An arginine in a loop, flanked by a cysteine and a leucine, lies at the heart of this binding site on a GIY-YIG domain-containing protein. The binder is an antibody Fv whose residues are marked VH or VL and numbered sequentially along each chain. All structures and outcomes here are computed predictions, and real binding may differ.

Target: MAFTYMLRCADGTFYTGWTVDINMRLAAHNAGKAARYTRCRLPVELVYYEEFPEQNAARKREAAIKKMSRRQKERLVKSDYEL

Starting design: VH: QVQLVQSGAEVKKPGASVKVSCKASGYTFTKHMIHWVRQAPGQGLEWMGWIYPGMGATNYAQKVQGRVTMTADTSTSTAYMDLRSLRSDDTAVYYCARLGSLGSLDVWGQGTTVTVSS VL: DIVMTQTPLSLSVTPGQPASISCKSSQSLLSDAGITLLYWYLQKPGQPPQLLIYEASNRASGVPDRFSGSGSGTDFTLKISRVEAEDVGIYYCMQTLEEPLTFGQGTKVEIK

Here is the predicted structure of the unmutated complex.
């Protein structure tokens, strides 16, 4: 199991990543132990994720989401009512 | 109104320590980072590091790594910066500043002058 | 570290005349989120810095419209269309793309 996810940062920007454990990764971000981008913008909040059976699929989806515009990312967040 | 109020001026000898306080009011203290920035006399601004009071997480500028400890007391909404093994080039005004919702240091304390002299 | 370079370092302006301050960064300040992470501050005499411009071109709340920011990538400009006595102080640019957060050297603006 692997996950592609998006965080909303303290400045309102989005960060996209992938992980095998969402809870551990979110905690690492808010501890300042994950990405240089998010360390400047704490706290961060999980606002979107997708689950995949394999890591390669999650990595491909991460790359695709990173290429999206702000409006496209906002639509992903709004489409996930069950989060 | 959002406000940061800092402790008063300090005069120290080389080798001593100083602890500057920064009391926050008018917002939820645990939901914003506090950054520390200093300004030597007649010079520009130098970032020292941050604390996130919501988790107590910290990160320090390499130049002060090993000599600084940043802490927060959520019961009093107060951040602290403790700088040890003071040198004359630590003479500066020390500011605390809040990271706001626009991704900038939007509210600053009034500054605390620390003078290190023999 | 991202180096921020301001020019000029000092500027003497007749009241009512325009002023322009340049800030150049050692690398692009455009984030993966498509936001330019460049900020302008004014430090008036005896005061802490105050935010003027966020994300290169947006005025902070309460900042007069005679202040404007522009630029992208590595080259940024702060303009004051008509300098007033209350605009005296030192102007700093700052980046938040990565740690350490870094500031320009400052531009001192004076009235002559």
């Amino acid at each position: 199991m692997a996950f592609t996810y998006m965080l909303r940062c303290a400045d309102g920007t989005f960060y996209t990543g992938w992980t095998v454990d969402i809870n551990m990764r979110l905690a690492a971000h808010n501890a300042g132990k994950a990405a240089r981008y998010t360390r400047c913008r704490l706290p961060v909040e999980l606002v979107y994720y997708e689950e995949f059976p394999e890591q390669n699929a999650a990595r491909k989806r991460e790359a695709a989401i990173k290429k999206m515009s702000r409006r496209q990312k906002e639509r992903l967040v709004k489409s996930d009512y069950e989060l | 109104q959002v406000q940061l109020v800092q402790s008063g001026a300090e005069v120290k000898k080389p080798g001593a320590s100083v602890k500057v306080s920064c009391k926050a009011s008018g917002y939820t203290f645990t939901k914003h980072m506090i950054h520390w920035v200093r300004q030597a006399p007649g010079q520009g601004l130098e970032w020292m590091g941050w604390i996130y009071p919501g988790m107590g997480a910290t990160n320090y500028a390499q130049k002060v790594q090993g000599r600084v400890t940043m802490t927060a007391d959520t019961s009093t909404s107060t951040a602290y910066m403790d700088l040890r093994s003071l040198r004359s080039d630590d003479t500066a005004v020390y500011y605390c500043a809040r990271l706001g919702s626009l991704g900038s240091l939007d509210v600053w304390g009034q500054g605390t002058t620390v003078t290190v002299s023999s | 570290d991202i180096v921020m370079t301001q020019t000029p370092l000092s500027l003497s302006v007749t009241p009512g005349q325009p002023a322009s301050i340049s800030c150049k960064s050692s690398q692009s300040l455009l984030s993966d989120a498509g936001i330019t992470l460049l900020y302008w501050y004014l430090q008036k005499p005896g005061q802490p810095p105050q935010l003027l411009i966020y994300e290169a071109s947006n005025r902070a709340s309460g900042v007069p419209d005679r202040f404007s920011g522009s630029g992208s990538g590595t080259d940024f400009t702060l303009k004051i269309s008509r300098v007033e006595a209350e605009d005296v102080g030192i102007y700093y640019c700052m980046q938040t793309l990565e740690e350490p957060l870094t500031f320009g050297q400052g531009t001192k603006v004076e009235i002559k």

Initially, VH covers target Leu42 and the stretch from Asn30 to Gly32, while VL meets Thr13, Tyr37 and Cys40 and forms salt bridges with Arg36 and Arg39. Both chains contact the central arginine, Arg41. Each mutant is built on the best design so far, the incumbent, and compared with it.

The first mutant, VL L37M, replaces a leucine that only grazes target Asp11, Tyr37 and Arg41. Predicted binding is stronger, and the mutant becomes the incumbent. The methionine rests against Tyr37, perhaps because an unbranched chain adapts more easily to the ring. Elsewhere, VL Glu98 and Glu99 gain contacts with target Arg36 and Arg39.

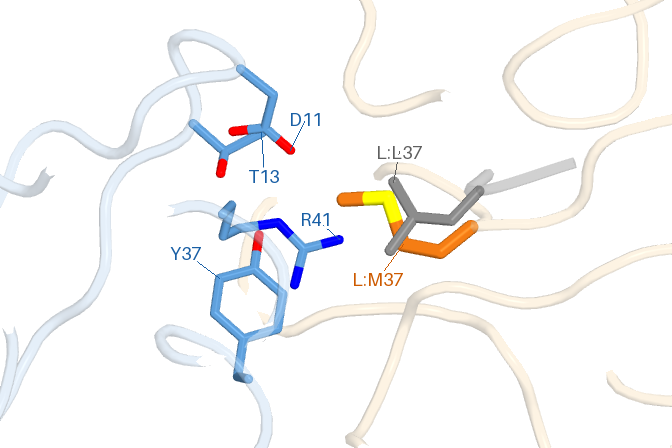
VL L37M beside target Tyr37 and Arg41, with the old side chain gray, the new one orange and target residues blue. The close-ups each come from a single predicted structure, whose polar contacts are dashed; some don't hold up in repeat predictions, and the text doesn't count them.

VH A57G + VL L97Y alters an alanine that touches target Ala31 and a leucine that lies against Tyr37. Predicted binding is far weaker, and both are discarded. No reliable bound structure emerges, so the lost methyl group and the added ring are both only suspects.

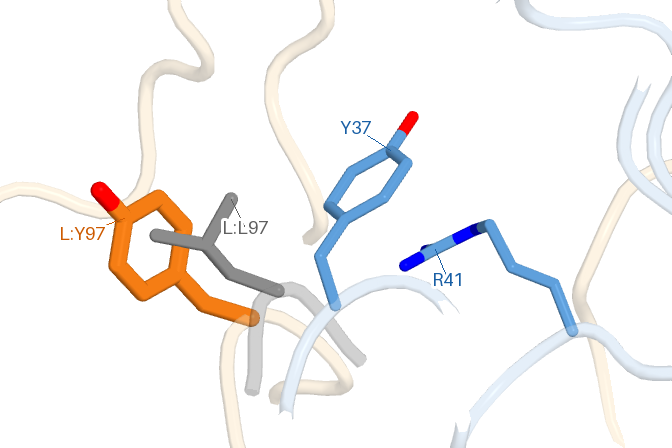
VL L97Y overlaid on the earlier pose, near target Tyr37 and Arg41.

VL M37L + L97Y pairs the same tyrosine with a return to the starting leucine, changing two residues that contact target Tyr37. Predicted binding is reduced, and the incumbent stays. The restored leucine meets Tyr37, but the new tyrosine only brushes Tyr37 and Arg41. Its ring may fit poorly, although the reversion could also account for the loss.

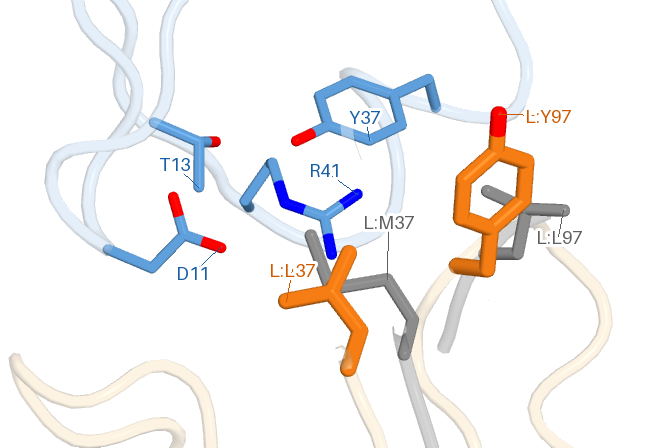
VL M37L + L97Y with target Asp11, Thr13, Tyr37 and Arg41.

In VH M55N + VL T96V, the outgoing methionine leans on target Asn30, and the threonine hydrogen-bonds to Arg41 through both side chain and backbone. The pair is predicted to stabilize the complex and is carried forward. VH Asn55 hydrogen-bonds to the backbone of Asn30. VL Val96 keeps the backbone bond to Arg41 and settles against target Cys40, as does VH Met33. Valine has a methyl in place of threonine's hydroxyl, which plausibly suits the rather nonpolar cysteine, but either substitution could supply the gain.

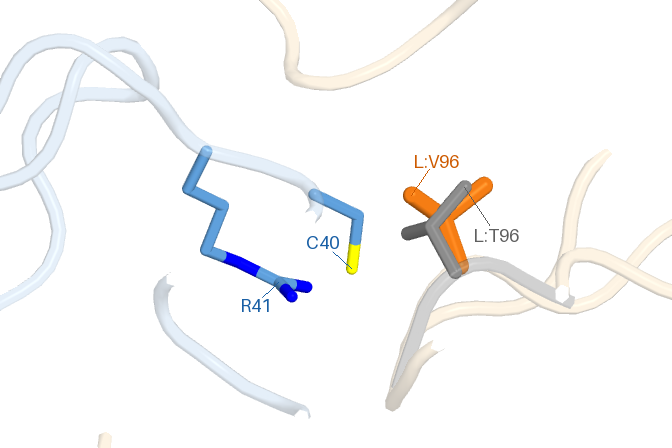
VL T96V beside target Cys40 and Arg41.

VH N59E + L99M changes an asparagine at the fringe of target Gly32 and Arg39, and a leucine in contact with Arg41. The mutant is predicted to bind much more weakly and is dropped. An acid near an arginine seems attractive, but with no dependable model of the complex, the loss goes unexplained.

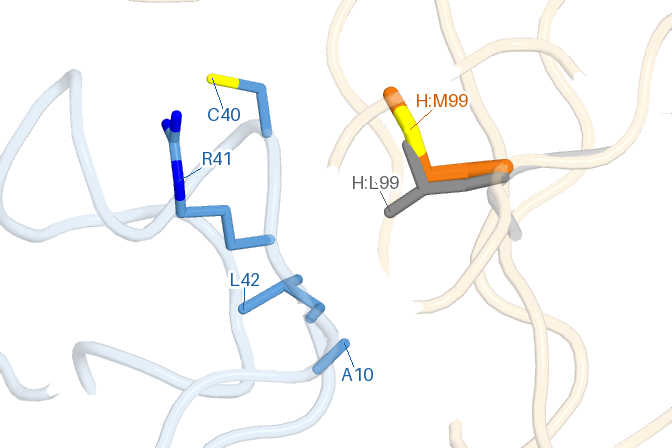
VH L99M overlaid on the earlier pose, near target Cys40, Arg41 and Leu42.

Next comes VL S31Y + E99D. The serine touches target Tyr37, while the glutamate lies along Arg39, forms a salt bridge with it and shares a backbone hydrogen bond with Arg36. Predicted binding is greatly reduced, and neither is kept. The binding geometry is uncertain: tyrosine may crowd the serine's space, or aspartate, one methylene shorter than glutamate, may fall short of Arg39.

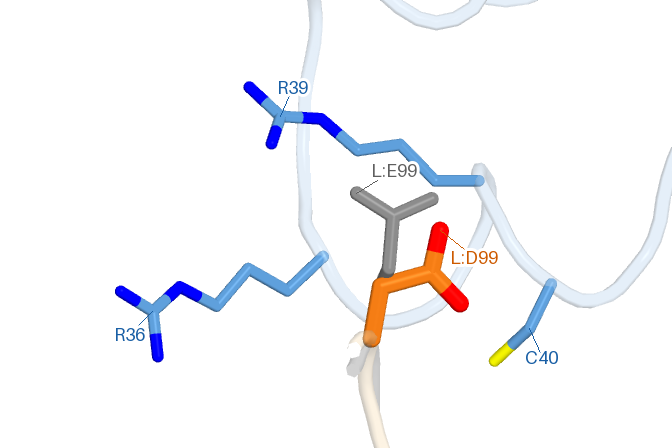
VL E99D overlaid on the earlier pose, near target Arg36 and Arg39.

VH M33F replaces a methionine nestled against target Cys40, Arg41 and Leu42. This substitution alone is predicted to destabilize the complex severely, so methionine stays. No trustworthy structure results, but a rigid ring probably cannot follow this stretch of the target as a flexible chain does.

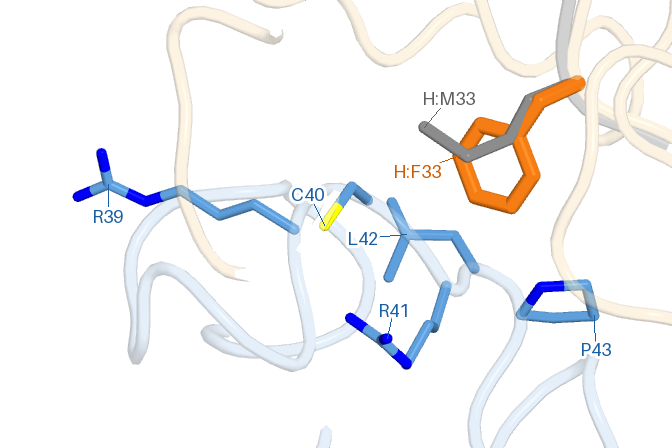
VH M33F overlaid on the earlier pose, near target Cys40, Arg41 and Leu42.

VH Y52Q + A57W exchanges the tyrosine on target Pro43 and the alanine on Ala31. Predicted binding is much weaker, and the incumbent stands. The mutant cannot be placed with confidence. Aromatic rings pack well against proline, so glutamine may forfeit a useful surface, while tryptophan may be too large for the alanine's place.

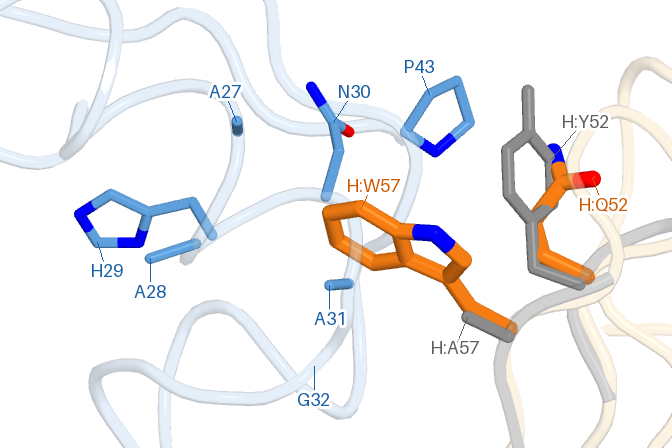
VH Y52Q + A57W overlaid on the earlier pose, near target Ala31 and Pro43.

VL E98Q + E99D alters the glutamates paired with target Arg36 and Arg39, respectively. Predicted binding is sharply reduced, and the glutamates remain. There is no credible complex to inspect, but removing one charge and shortening the reach of the other could disrupt both salt bridges.

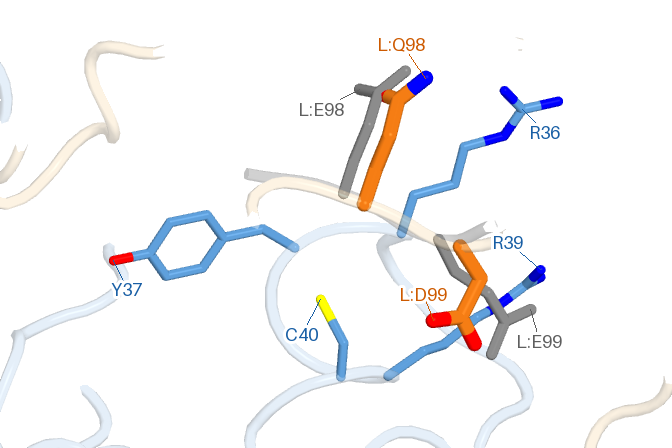
VL E98Q + E99D overlaid on the earlier pose, near target Arg36 and Arg39.

In VH N55M + A57G, the asparagine bonded to the backbone of target Asn30 reverts, and the alanine on Ala31 loses its methyl. This mutant is predicted to bind far more weakly and is set aside, with its contacts unresolved. Both mutants containing VH Gly57 fare badly, which suggests lost packing or a looser loop, though neither tests glycine alone.

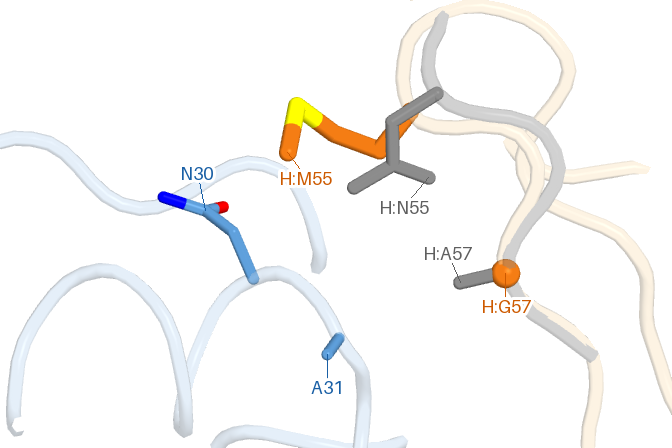
VH N55M + A57G overlaid on the earlier pose, near target Asn30 and Ala31.

VH M33N + G103N replaces the methionine spanning target Cys40 to Leu42 and a glycine that skims Asp11. The pair is predicted to destabilize the complex greatly and is rejected. No convincing arrangement is found. Taken with the phenylalanine result, this suggests that VH position 33 needs both flexibility and nonpolar surface, although replacing the glycine may also hurt.

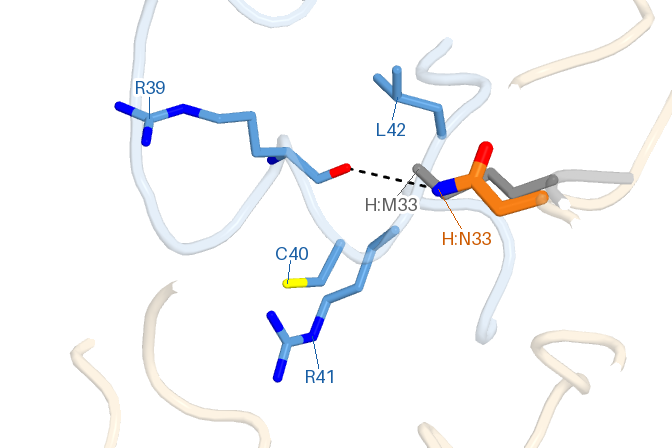
VH M33N with target Arg39, Cys40, Arg41 and Leu42.

VH Y52F + VL E99Y takes the hydroxyl from the ring on target Pro43 and replaces the glutamate paired with Arg39. Predicted binding is far weaker, leaving the incumbent in place. Since phenylalanine preserves the ring, the lost charge seems the likelier cause, but no reliable structure confirms it.

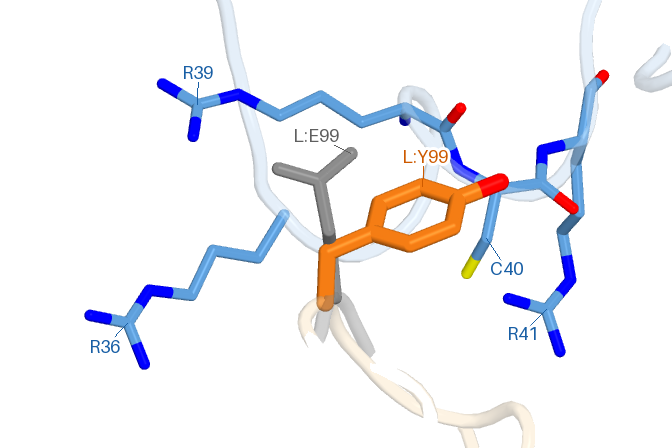
VL E99Y overlaid on the earlier pose, near target Arg36 and Arg39.

VL I35F + E99Y combines that glutamate substitution with a change to an isoleucine in faint contact with target Thr13. Again predicted binding is greatly reduced, and the mutant is discarded without a clear binding mode. Every mutant lacking VL Glu99 has fared badly, which implicates its length and charge, though each carries a second substitution.

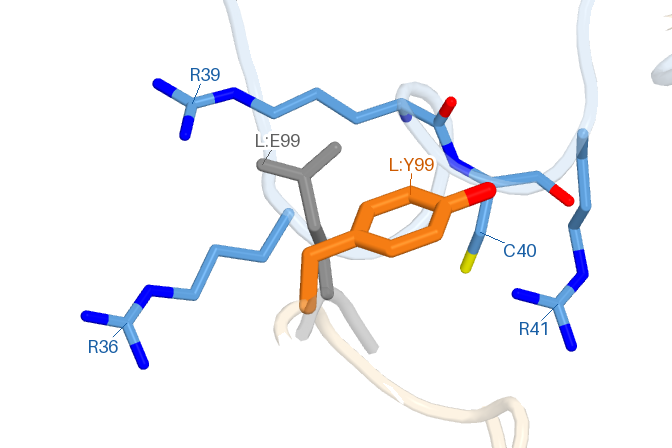
VL E99Y overlaid on the earlier pose, among target Arg36, Arg39, Cys40 and Arg41.

VH L102I + VL L97F changes two leucines: the first grazes target Asp11, and the second contacts Tyr37 while its backbone hydrogen-bonds to Arg41. The mutant is predicted to bind more weakly and is not retained. Both new residues keep these contacts, while VL Met37 trades target Arg41 for Thr13. The contacts do not clearly explain the loss.

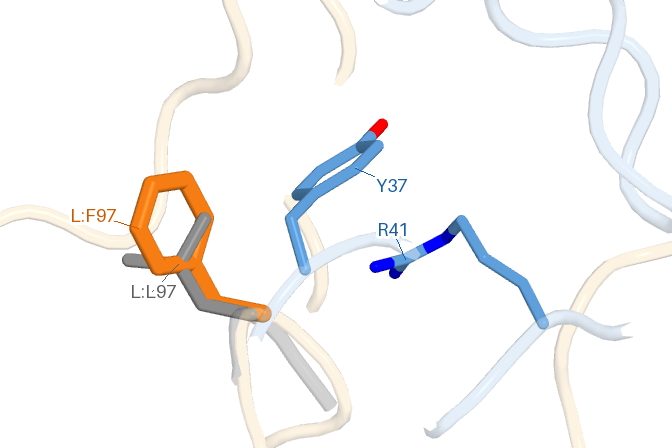
VL L97F beside target Tyr37 and Arg41.

VL A33D + I35V replaces an alanine resting on target Thr13 and the isoleucine that scarcely reaches it. Predicted binding is improved, and this mutant becomes the incumbent. VL Asp33 contacts Thr13 and Phe14, hydrogen-bonds to the Phe14 backbone and forms salt bridges with target Arg70 and Lys73. The valine remains peripheral, and VL Met37 again shifts from Arg41 to Thr13. A carboxylate meeting two basic side chains is the likely benefit, although its effect is not separated from the valine's.

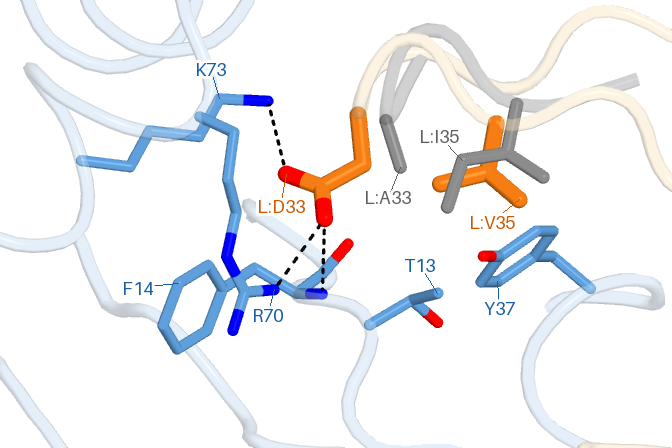
VL A33D + I35V with target Thr13, Phe14, Arg70 and Lys73.

In VH W50Q + N55S, the outgoing tryptophan covers target Gly32, Arg39 and Leu42 and hydrogen-bonds to the Arg39 backbone, while the asparagine bonds to the Asn30 backbone. Predicted binding is weaker, so neither substitution is adopted. Both hydrogen bonds survive, but the ring's packing disappears, as do the contacts of VL Met37 with Thr13 and VL Val96 with Cys40. VH Tyr52 now reaches Leu42 and VH Asn59 bonds to the Gly32 backbone, apparently without making up for the lost surface.

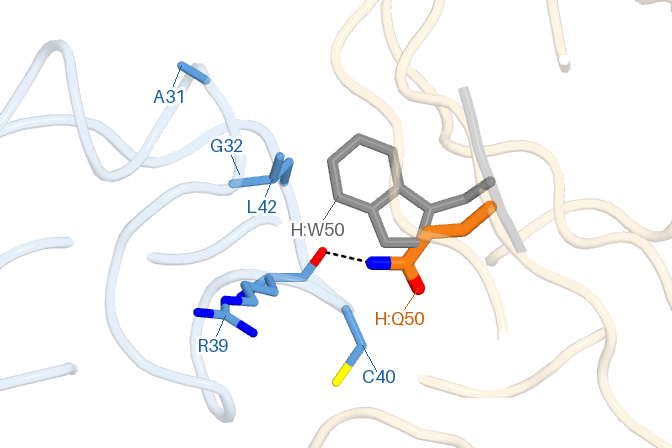
VH W50Q with target Gly32, Arg39 and Leu42.

The best design overall carries VH M55N and VL A33D + I35V + L37M + T96V. It is predicted to bind far more tightly than the starting design, and its interface is modelled with confidence.

Final design: VH: QVQLVQSGAEVKKPGASVKVSCKASGYTFTKHMIHWVRQAPGQGLEWMGWIYPGNGATNYAQKVQGRVTMTADTSTSTAYMDLRSLRSDDTAVYYCARLGSLGSLDVWGQGTTVTVSS VL: DIVMTQTPLSLSVTPGQPASISCKSSQSLLSDDGVTMLYWYLQKPGQPPQLLIYEASNRASGVPDRFSGSGSGTDFTLKISRVEAEDVGIYYCMQVLEEPLTFGQGTKVEIK

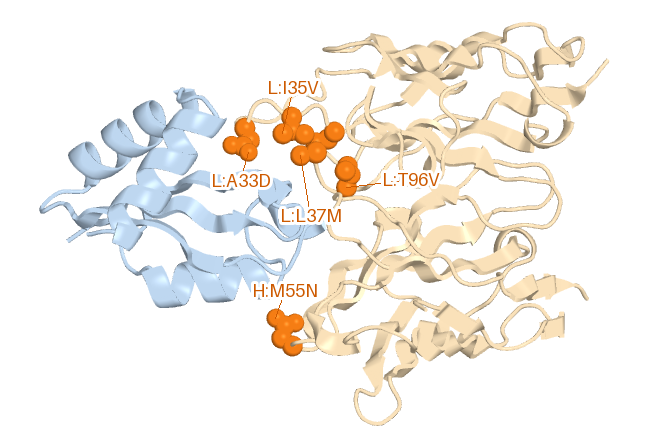
The final complex, with the target pale blue, the binder pale orange and side chains that differ from the start as orange spheres.

The predictions favor a binder that surrounds target Cys40 to Pro43 with largely nonpolar side chains: flexible methionine at VH 33, aromatic rings at VH 50 and 52, and aliphatic residues at VH 99, VL 96 and VL 101. Around target Tyr37, they favor methionine at VL 37, leucine at VL 97 and a small residue at VL 31. Target Asn30 and Ala31 are suited by a hydrogen-bonding asparagine at VH 55 and an alanine at VH 57.

The target's basic residues call for well-placed acids, with glutamates at VL 98 and 99 facing Arg36 and Arg39, and aspartate at VL 33 facing Arg70 and Lys73. The predictions disfavor shortening or neutralizing those glutamates, removing the VH 50 ring, placing glycine at VH 57, and introducing rings at VH 33, VH 57 or VL 97. Only the preferences at VH 33 and VL 37 rest on single substitutions; the others are inferred from paired changes and modelled contacts.